# Residue replacements in a minibinder against an Actinomycetes globin domain-containing protein

The target is a globin domain-containing protein from Actinomycetes.

Target sequence: MTPEQVTLVEESWTFVAPGLDGVAAGFYRRLFAADPTLVGMFGTDLAAQRARFVTELEQIIFSIRRHDVFLGRARPLGVRHKGYGVRPVHYRIAGTALLGTLAEALGERWNSELEKAWRLAYDVTAEALLMGAADAVRTQ

Starting binder sequence: SMTPEEVRREYLRIRAAAEATGEPEDQDASYVMRLFSNRAEQLRRALEAPESDDEEARARRRRLIAFLRRYIRFYEDYYREFRRRRR

Predicted starting complex, target first:
């Protein structure tokens, strides 16, 4: 990611944060519409869903600010996800749901440059998690 | 350990092999290939960057090369599994 893309993501985040309840609900609606089998991984408890969504967004923001530090966290997080049956396709589906949710939440602020920046921010985060899980298997 | 040039050669070899097989119908492999392609520009910049006397800059480059070595192995695992499924 370029510094300009990081700035775009961080600035857009300030407009999303005030409405996180609605944004989280929209994310899970899109996620489960895309793949209903994911309900078993995330459950239907709204408070738990909101907390996981907030945590996931914080992971993405941390990943683009301090990617070198995030790589150290990615191994245990990635292993945990793999243990739940999360595969690369599931990261892709979640990324698409997130981008659609952000597009709705940001409205007129959403454009192709911001979409590219968020897609890359998500992808570098998912990549670190996938590679962290793969590295754990190799070193066993 | 691989040199920066060996890392570049392996990355380009794997990318060319993936492109030669055509678009994978396996959604896992398709996402992994997108992630791999996002790194193409980062790899090019890292290998084309002028040498630096700044130790911090050299350390960042070493970490990037080490990361790309791990990436090559990660991709090879999914690529091998993808080819096995398409039989």
């Amino acid at each position: 990611m370029t510094p300009e893309q990081v700035t775009l993501v961080e600035e857009s985040w300030t407009f999303v944060a005030p409405g996180l309840d609605g944004v989280a609900a929209g994310f899970y609606r899109r996620l489960f519409a895309a793949d209903p089998t994911l309900v078993g991984m995330f459950g239907t408890d709204l408070a738990a869903q909101r907390a996981r969504f907030v945590t996931e967004l914080e992971q993405i923001i941390f990943s683009i600010r301090r990617h070198d530090v995030f790589l150290g966290r990615a191994r245990p997080l990635g292993v945990r996800h793999k243990g739940y049956g999360v595969r690369p396709v599931h990261y892709r589906i979640a990324g698409t749901a997130l981008l659609g949710t952000l597009a709705e939440a940001l409205g007129e602020r959403w454009n192709s440059e911001l979409e590219k920046a968020w897609r890359l921010a998500y992808d570098v985060t998912a990549e670190a998690l996938l590679m962290g899980a793969a590295d754990a298997v190799r070193t066993q | 350990s691989m040199t920066p040039e060996e890392v570049r050669r392996e990355y380009l070899r794997i990318r060319a092999a993936a492109e030669a097989t055509g678009e994978p119908e396996d959604q896992d492999a398709s996402y992994v290939m997108r992630l791999f392609s996002n790194r193409a520009e980062q790899l090019r910049r890292a290998l084309e960057a002028p040498e630096s006397d700044d130790e911090e800059a050299r350390a960042r480059r070493r970490r990037l090369i080490a990361f790309l070595r791990r990436y090559i192995r990660f991709y090879e695992d999914y690529y091998r599994e993808f080819r096995r499924r398409r039989r």

All structures here come from a model, and every effect on binding is computed from them rather than measured.

## 1. Tyr31Ala

Replacing binder Tyr31 with alanine sharply lowers predicted affinity relative to the starting design, the first incumbent. From helix 2, the tyrosine lies against target Pro88, Tyr91, Arg92, Asp123, Ala126 and Leu130 and hydrogen-bonds to Asp123. Alanine can neither fill this largely nonpolar site nor form that bond, which probably explains why the model finds no reliable bound arrangement.

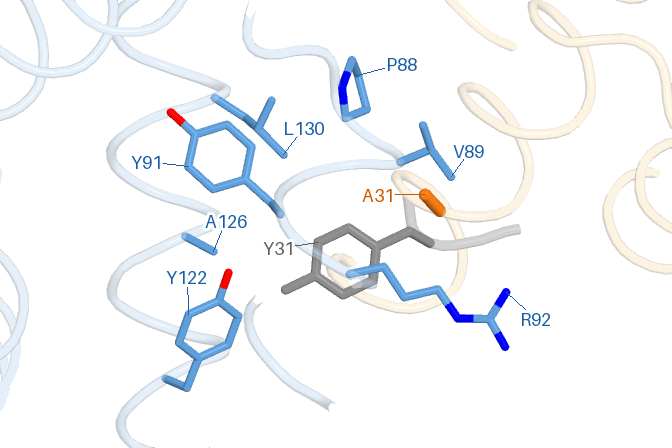
Tyr31Ala near target Pro88, Tyr91, Arg92 and Leu130, with the old side chain gray, the new one orange and target residues blue. In every panel, a dashed line is a polar contact in that particular model; the discussion ignores those that don't recur across predictions.

## 2. Asp28Trp and Tyr31Asp

The variant carrying Asp28Trp and Tyr31Asp greatly underperforms the incumbent in silico. Binder Asp28, on helix 2, forms a salt bridge with Arg87 in a target loop and hydrogen-bonds to the backbone of target Val89. The variant removes both this carboxylate and the ring at position 31, and its placement is uncertain. Either loss could be responsible.

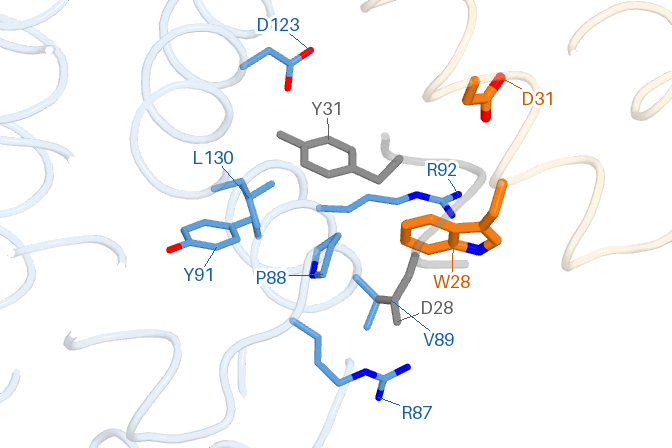
Asp28Trp and Tyr31Asp laid onto the earlier pose, with target Arg87, Val89 and Asp123.

## 3. Tyr31Ala and Phe67Met

Combining Tyr31Ala with Phe67Met is predicted to diminish binding severely. In the incumbent, Phe67 on helix 3 rests against target Met131. Methionine keeps that position hydrophobic, but no dependable complex emerges. Since Tyr31Ala is so damaging alone, the result says little about Phe67Met except that it provides no rescue.

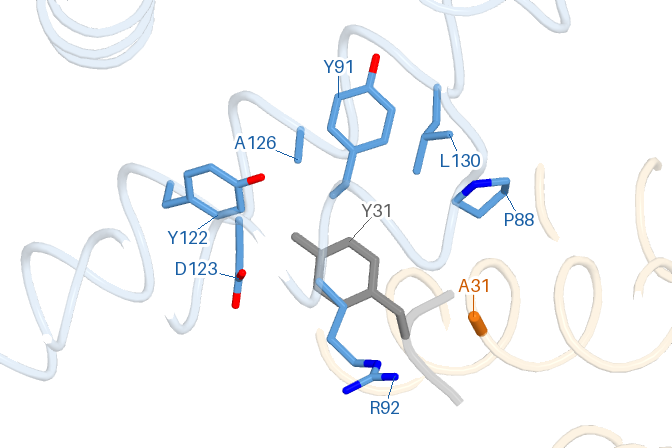
Tyr31Ala with target Pro88, Tyr91, Asp123 and Leu130.

## 4. Gln27Leu and Arg39His

With Gln27Leu and Arg39His, predicted affinity falls steeply. On binder helix 2, Gln27 contacts target Val89, while Arg39 forms a salt bridge with target Glu127. Histidine is shorter and mostly uncharged, so loss of that bridge is a plausible cause. However, the model cannot place the variant securely, and the leucine may also contribute.

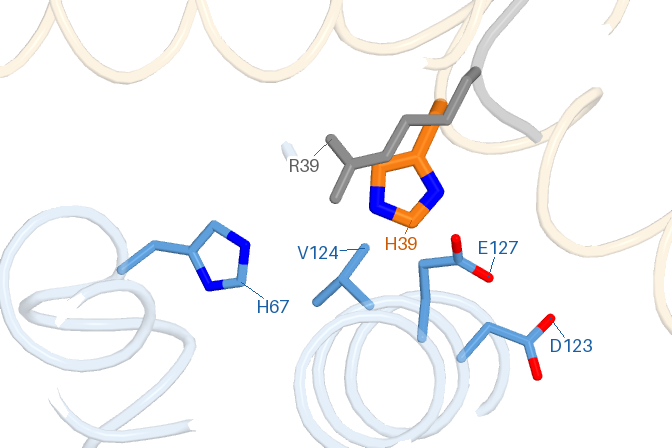
Arg39His with target His67, Asp123, Val124 and Glu127.

## 5. Gln27Phe and Arg70Ser

Gln27Phe together with Arg70Ser makes the design much less likely to bind, by the model. Phenylalanine puts a rigid ring where glutamine meets target Val89, and serine cannot reproduce the salt bridge from Arg70, on binder helix 3, to target Asp135. The modelled complex is unreliable, and the two effects cannot be separated.

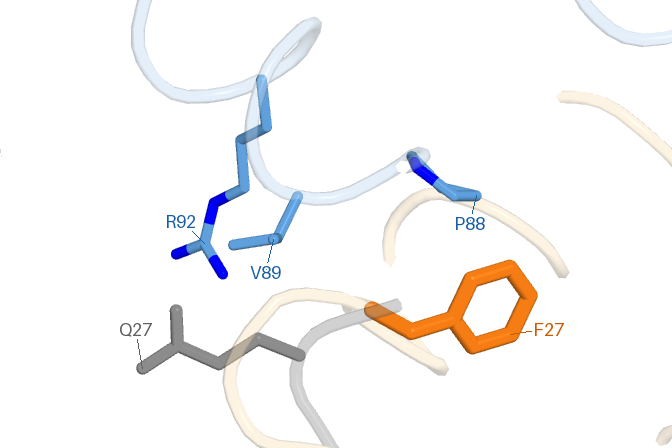
Gln27Phe laid onto the earlier pose, with target Pro88, Val89 and Arg92.

## 6. Asp28Phe and Arg73Tyr

Predicted affinity is far lower with Asp28Phe and Arg73Tyr. Arg73, on binder helix 3, sits close to the like-charged target Arg138, so a neutral residue might ease repulsion. Phenylalanine at position 28, however, cannot make aspartate's polar bonds to target Arg87 and Val89. That cost may outweigh any relief, though no trustworthy structure is available to show it.

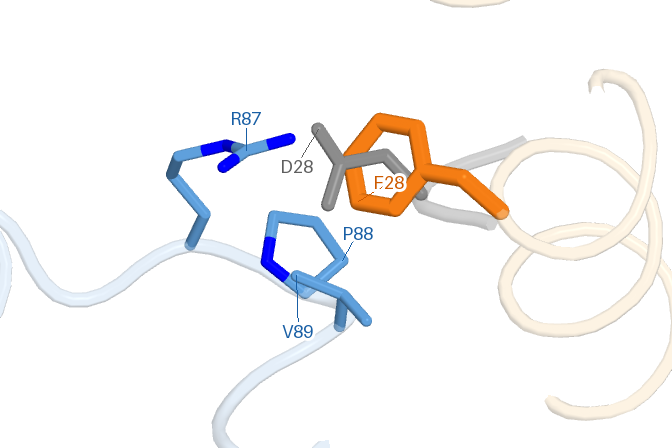
Asp28Phe laid onto the earlier pose, with target Arg87, Pro88 and Val89.

## 7. Tyr31Trp

The single replacement Tyr31Trp underperforms in silico by a wide margin. Tryptophan remains aromatic, but it is bulkier and lacks the hydroxyl that tyrosine offers target Asp123. The model no longer settles on a binding mode, suggesting that the site between target Pro88 and Leu130 selects for shape and hydrogen-bond geometry, and that a ring alone is insufficient.

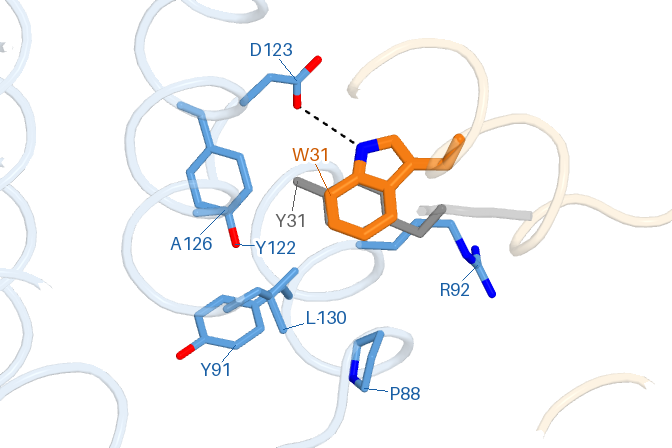
Tyr31Trp with target Pro88, Tyr91, Asp123 and Leu130.

## 8. Asp28Glu and Tyr31Ala

Pairing Asp28Glu with Tyr31Ala is predicted to diminish binding. Glutamate retains a negative charge that could pair with target Arg87, but the tyrosine's extensive packing is again absent. The setback is milder than with Tyr31Ala alone, hinting at some compensation by glutamate, although the bound geometry is too doubtful to explain it.

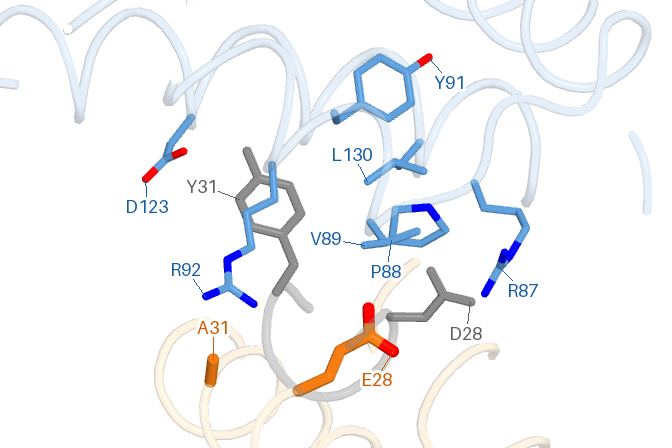
Tyr31Ala and Asp28Glu laid onto the earlier pose, with target Arg87, Pro88, Tyr91 and Asp123.

## 9. Asp28Gln and Arg73Asp

When Asp28Gln and Arg73Asp are introduced together, predicted affinity falls sharply. Aspartate at binder position 73 could in principle complement target Arg138, whereas glutamine at 28 gives up the charge facing target Arg87. The variant has no well-defined placement. The result is consistent with a need for an acid at 28, without isolating it.

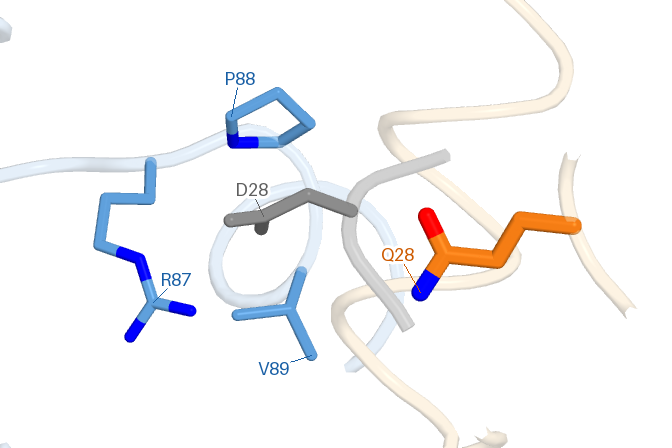
Asp28Gln laid onto the earlier pose, with target Arg87, Pro88 and Val89.

## 10. Gln27Arg and Asp28Thr

By the model, a variant with Gln27Arg and Asp28Thr is far less likely to bind. It removes an acid and adds a base near target Arg87 and Arg92. A charge mismatch with this positive patch is a reasonable inference, but the new contacts cannot be assigned with confidence.

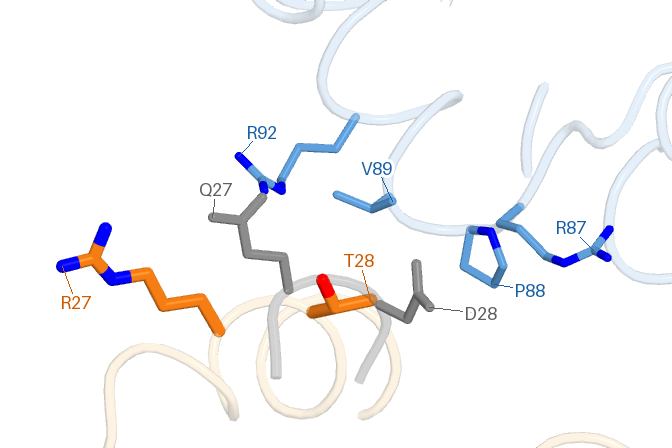
Asp28Thr and Gln27Arg with target Arg87, Pro88, Val89 and Arg92.

## 11. Gln27Met and Arg39Asn

Gln27Met with Arg39Asn gives much lower predicted affinity, so the starting design remains the incumbent. Methionine seems compatible with nonpolar target Val89, but short, neutral asparagine cannot form a salt bridge with target Glu127. As in variant 4, changing these two binder positions leaves no credible complex, and neither replacement can be blamed alone.

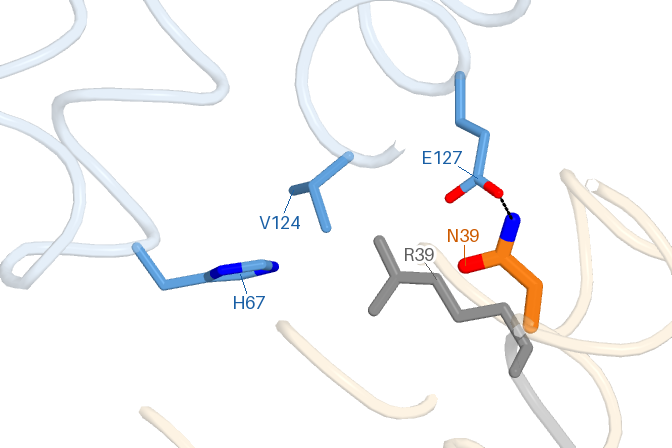
Arg39Asn with target His67, Val124 and Glu127.

## 12. Arg73Glu and Phe74Glu

The variant carrying Arg73Glu and Phe74Glu outperforms the incumbent in silico, and both replacements are carried forward. Binder Glu73 makes no lasting target contact, but the close approach of like charges at target Arg138 is gone. Binder Glu74 only grazes target Met131 and Arg138, whereas phenylalanine lay against Leu130 and Met131.

Other helix 3 contacts shift as well. Binder Tyr75 now meets target Glu127 and Met131, while binder Phe67 leaves Met131 and binder Arg70 loses its salt bridge to target Asp135. Reduced repulsion and this repacking may underlie the gain, which belongs to the pair of replacements.

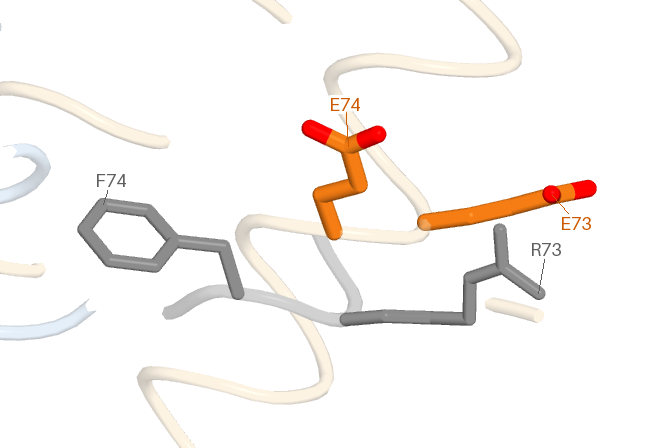
Phe74Glu and Arg73Glu, with the old binder laid onto the new pose and no target residue near enough to draw.

## 13. Asn38Thr

Asn38Thr is predicted to diminish binding greatly relative to the new incumbent. Asn38, on binder helix 2, hydrogen-bonds to target Asp123, and with threonine the model cannot position the binder reliably. Threonine branches close to the backbone, has little reach and is a poor helix former, any of which might disturb this part of the interface.

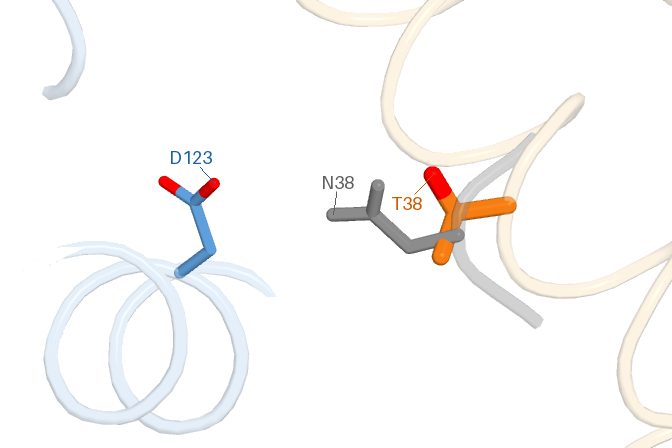
Asn38Thr with target Asp123.

## 14. Tyr75Val

With Tyr75Val, predicted affinity falls far below the incumbent's. The Tyr75 ring on binder helix 3 lies against target Glu127 and Met131, and valine is probably too short to span that distance. The variant's binding mode is unresolved, but the outcome suggests that the packing acquired in variant 12 matters.

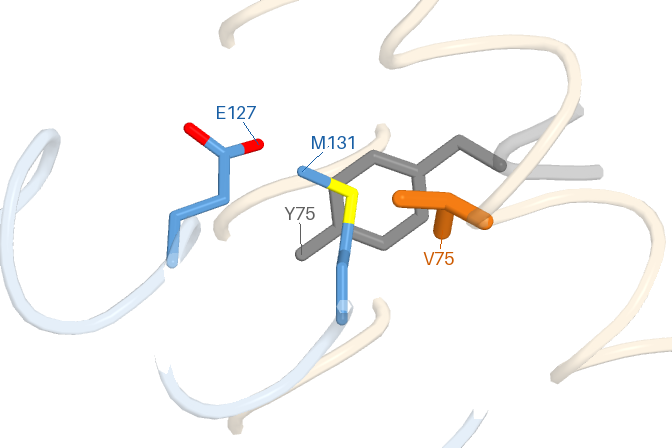
Tyr75Val with target Glu127 and Met131.

## 15. Tyr71Lys

With Tyr71Lys, predicted affinity rises sharply, and this variant becomes the incumbent. Tyr71, on binder helix 3, rests on and hydrogen-bonds to target Glu127, whereas lysine only brushes target Glu127 and Met131. These sparse contacts do not explain so large a gain. A flexible, positive side chain may suit the acidic neighbor better, but no salt bridge from the lysine appears in this structure.

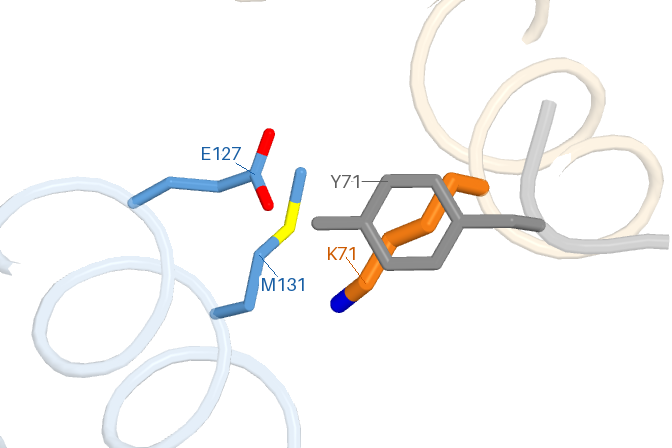
Tyr71Lys with target Glu127 and Met131.

## 16. Asn38Arg and Glu74Tyr

Combining Asn38Arg with Glu74Tyr is predicted to boost binding, and both are retained. Binder position 38 trades its hydrogen bond to target Asp123 for packing against target Leu120, so that bond is dispensable in this setting. Binder Tyr74 settles against target Met131 and Ala134, where glutamate scarcely reached Met131.

Binder Lys71 also gains a salt bridge to target Glu127 and packing on Met131, while binder Tyr31 and Tyr75 cease packing against target Asp123 and Met131, respectively. Better coverage of nonpolar surface and the new ion pair may account for the improvement, but neither replacement is tested alone.

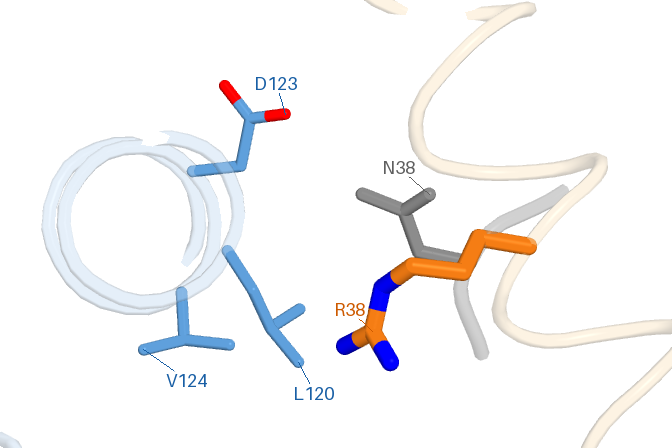
Asn38Arg with target Leu120, Asp123 and Val124.

## 17. Tyr31Lys

Tyr31Lys makes the design much less likely to bind, by the model, and is not kept. The incumbent's Tyr31 still nestles among target Pro88, Tyr91, Arg92, Ala126 and Leu130 and hydrogen-bonds to Asp123. Lysine might pair with that aspartate, but it lacks a flat ring and would bring positive charge into a largely nonpolar site beside Arg92. This probably explains the lack of a convincing complex.

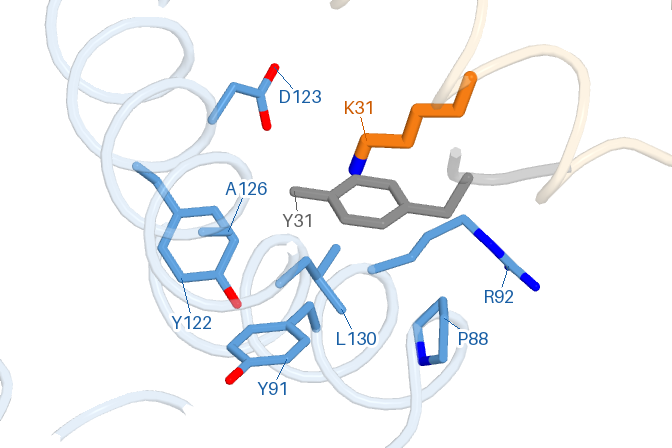
Tyr31Lys with target Pro88, Tyr91, Arg92, Asp123 and Leu130.

## The final design and what the predictions favor

The best design is variant 16, which differs from the start by Asn38Arg, Tyr71Lys, Arg73Glu and Phe74Tyr. Its predicted affinity is far higher than the starting design's, and its interface is modelled with confidence.

Final binder sequence: SMTPEEVRREYLRIRAAAEATGEPEDQDASYVMRLFSRRAEQLRRALEAPESDDEEARARRRRLIAFLRRKIEYYEDYYREFRRRRR

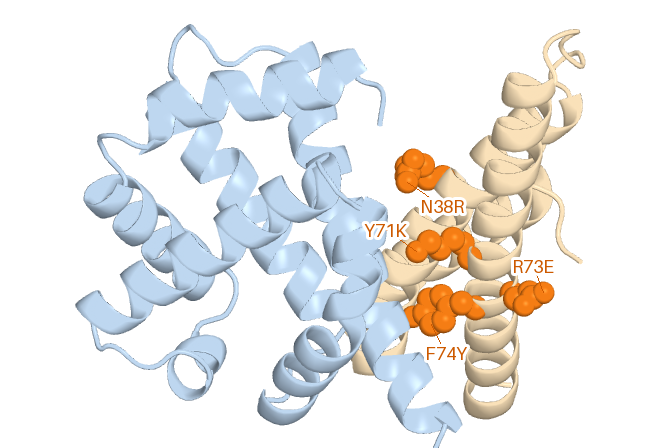
The whole final complex, with the target pale blue, the binder pale orange and side chains that differ from the start as orange spheres.

The predictions favor a tyrosine at binder position 31, filling the site between target Pro88 and Leu130 and hydrogen-bonding to Asp123. Alanine, tryptophan and lysine each fare much worse there. Around it, they favor complementary charges: an acid at binder position 28 for target Arg87, and the binder's basic Arg39 and Lys71 for target Glu127. Only the lysine's benefit is isolated, since positions 28 and 39, like Gln27, change only in pairs. Binder Arg34 also pairs with target Asp123 but is never varied.

Long or aromatic side chains are favored along the target's helical surface, with binder Tyr75 against Glu127 and, on joint evidence, binder Arg38 against Leu120 and binder Tyr74 against Met131 and Ala134. The predictions argue against short, branched residues at binder positions 38 and 75 and, more tentatively, against neutralizing positions 28 and 39 or keeping a positive charge at 73 beside target Arg138.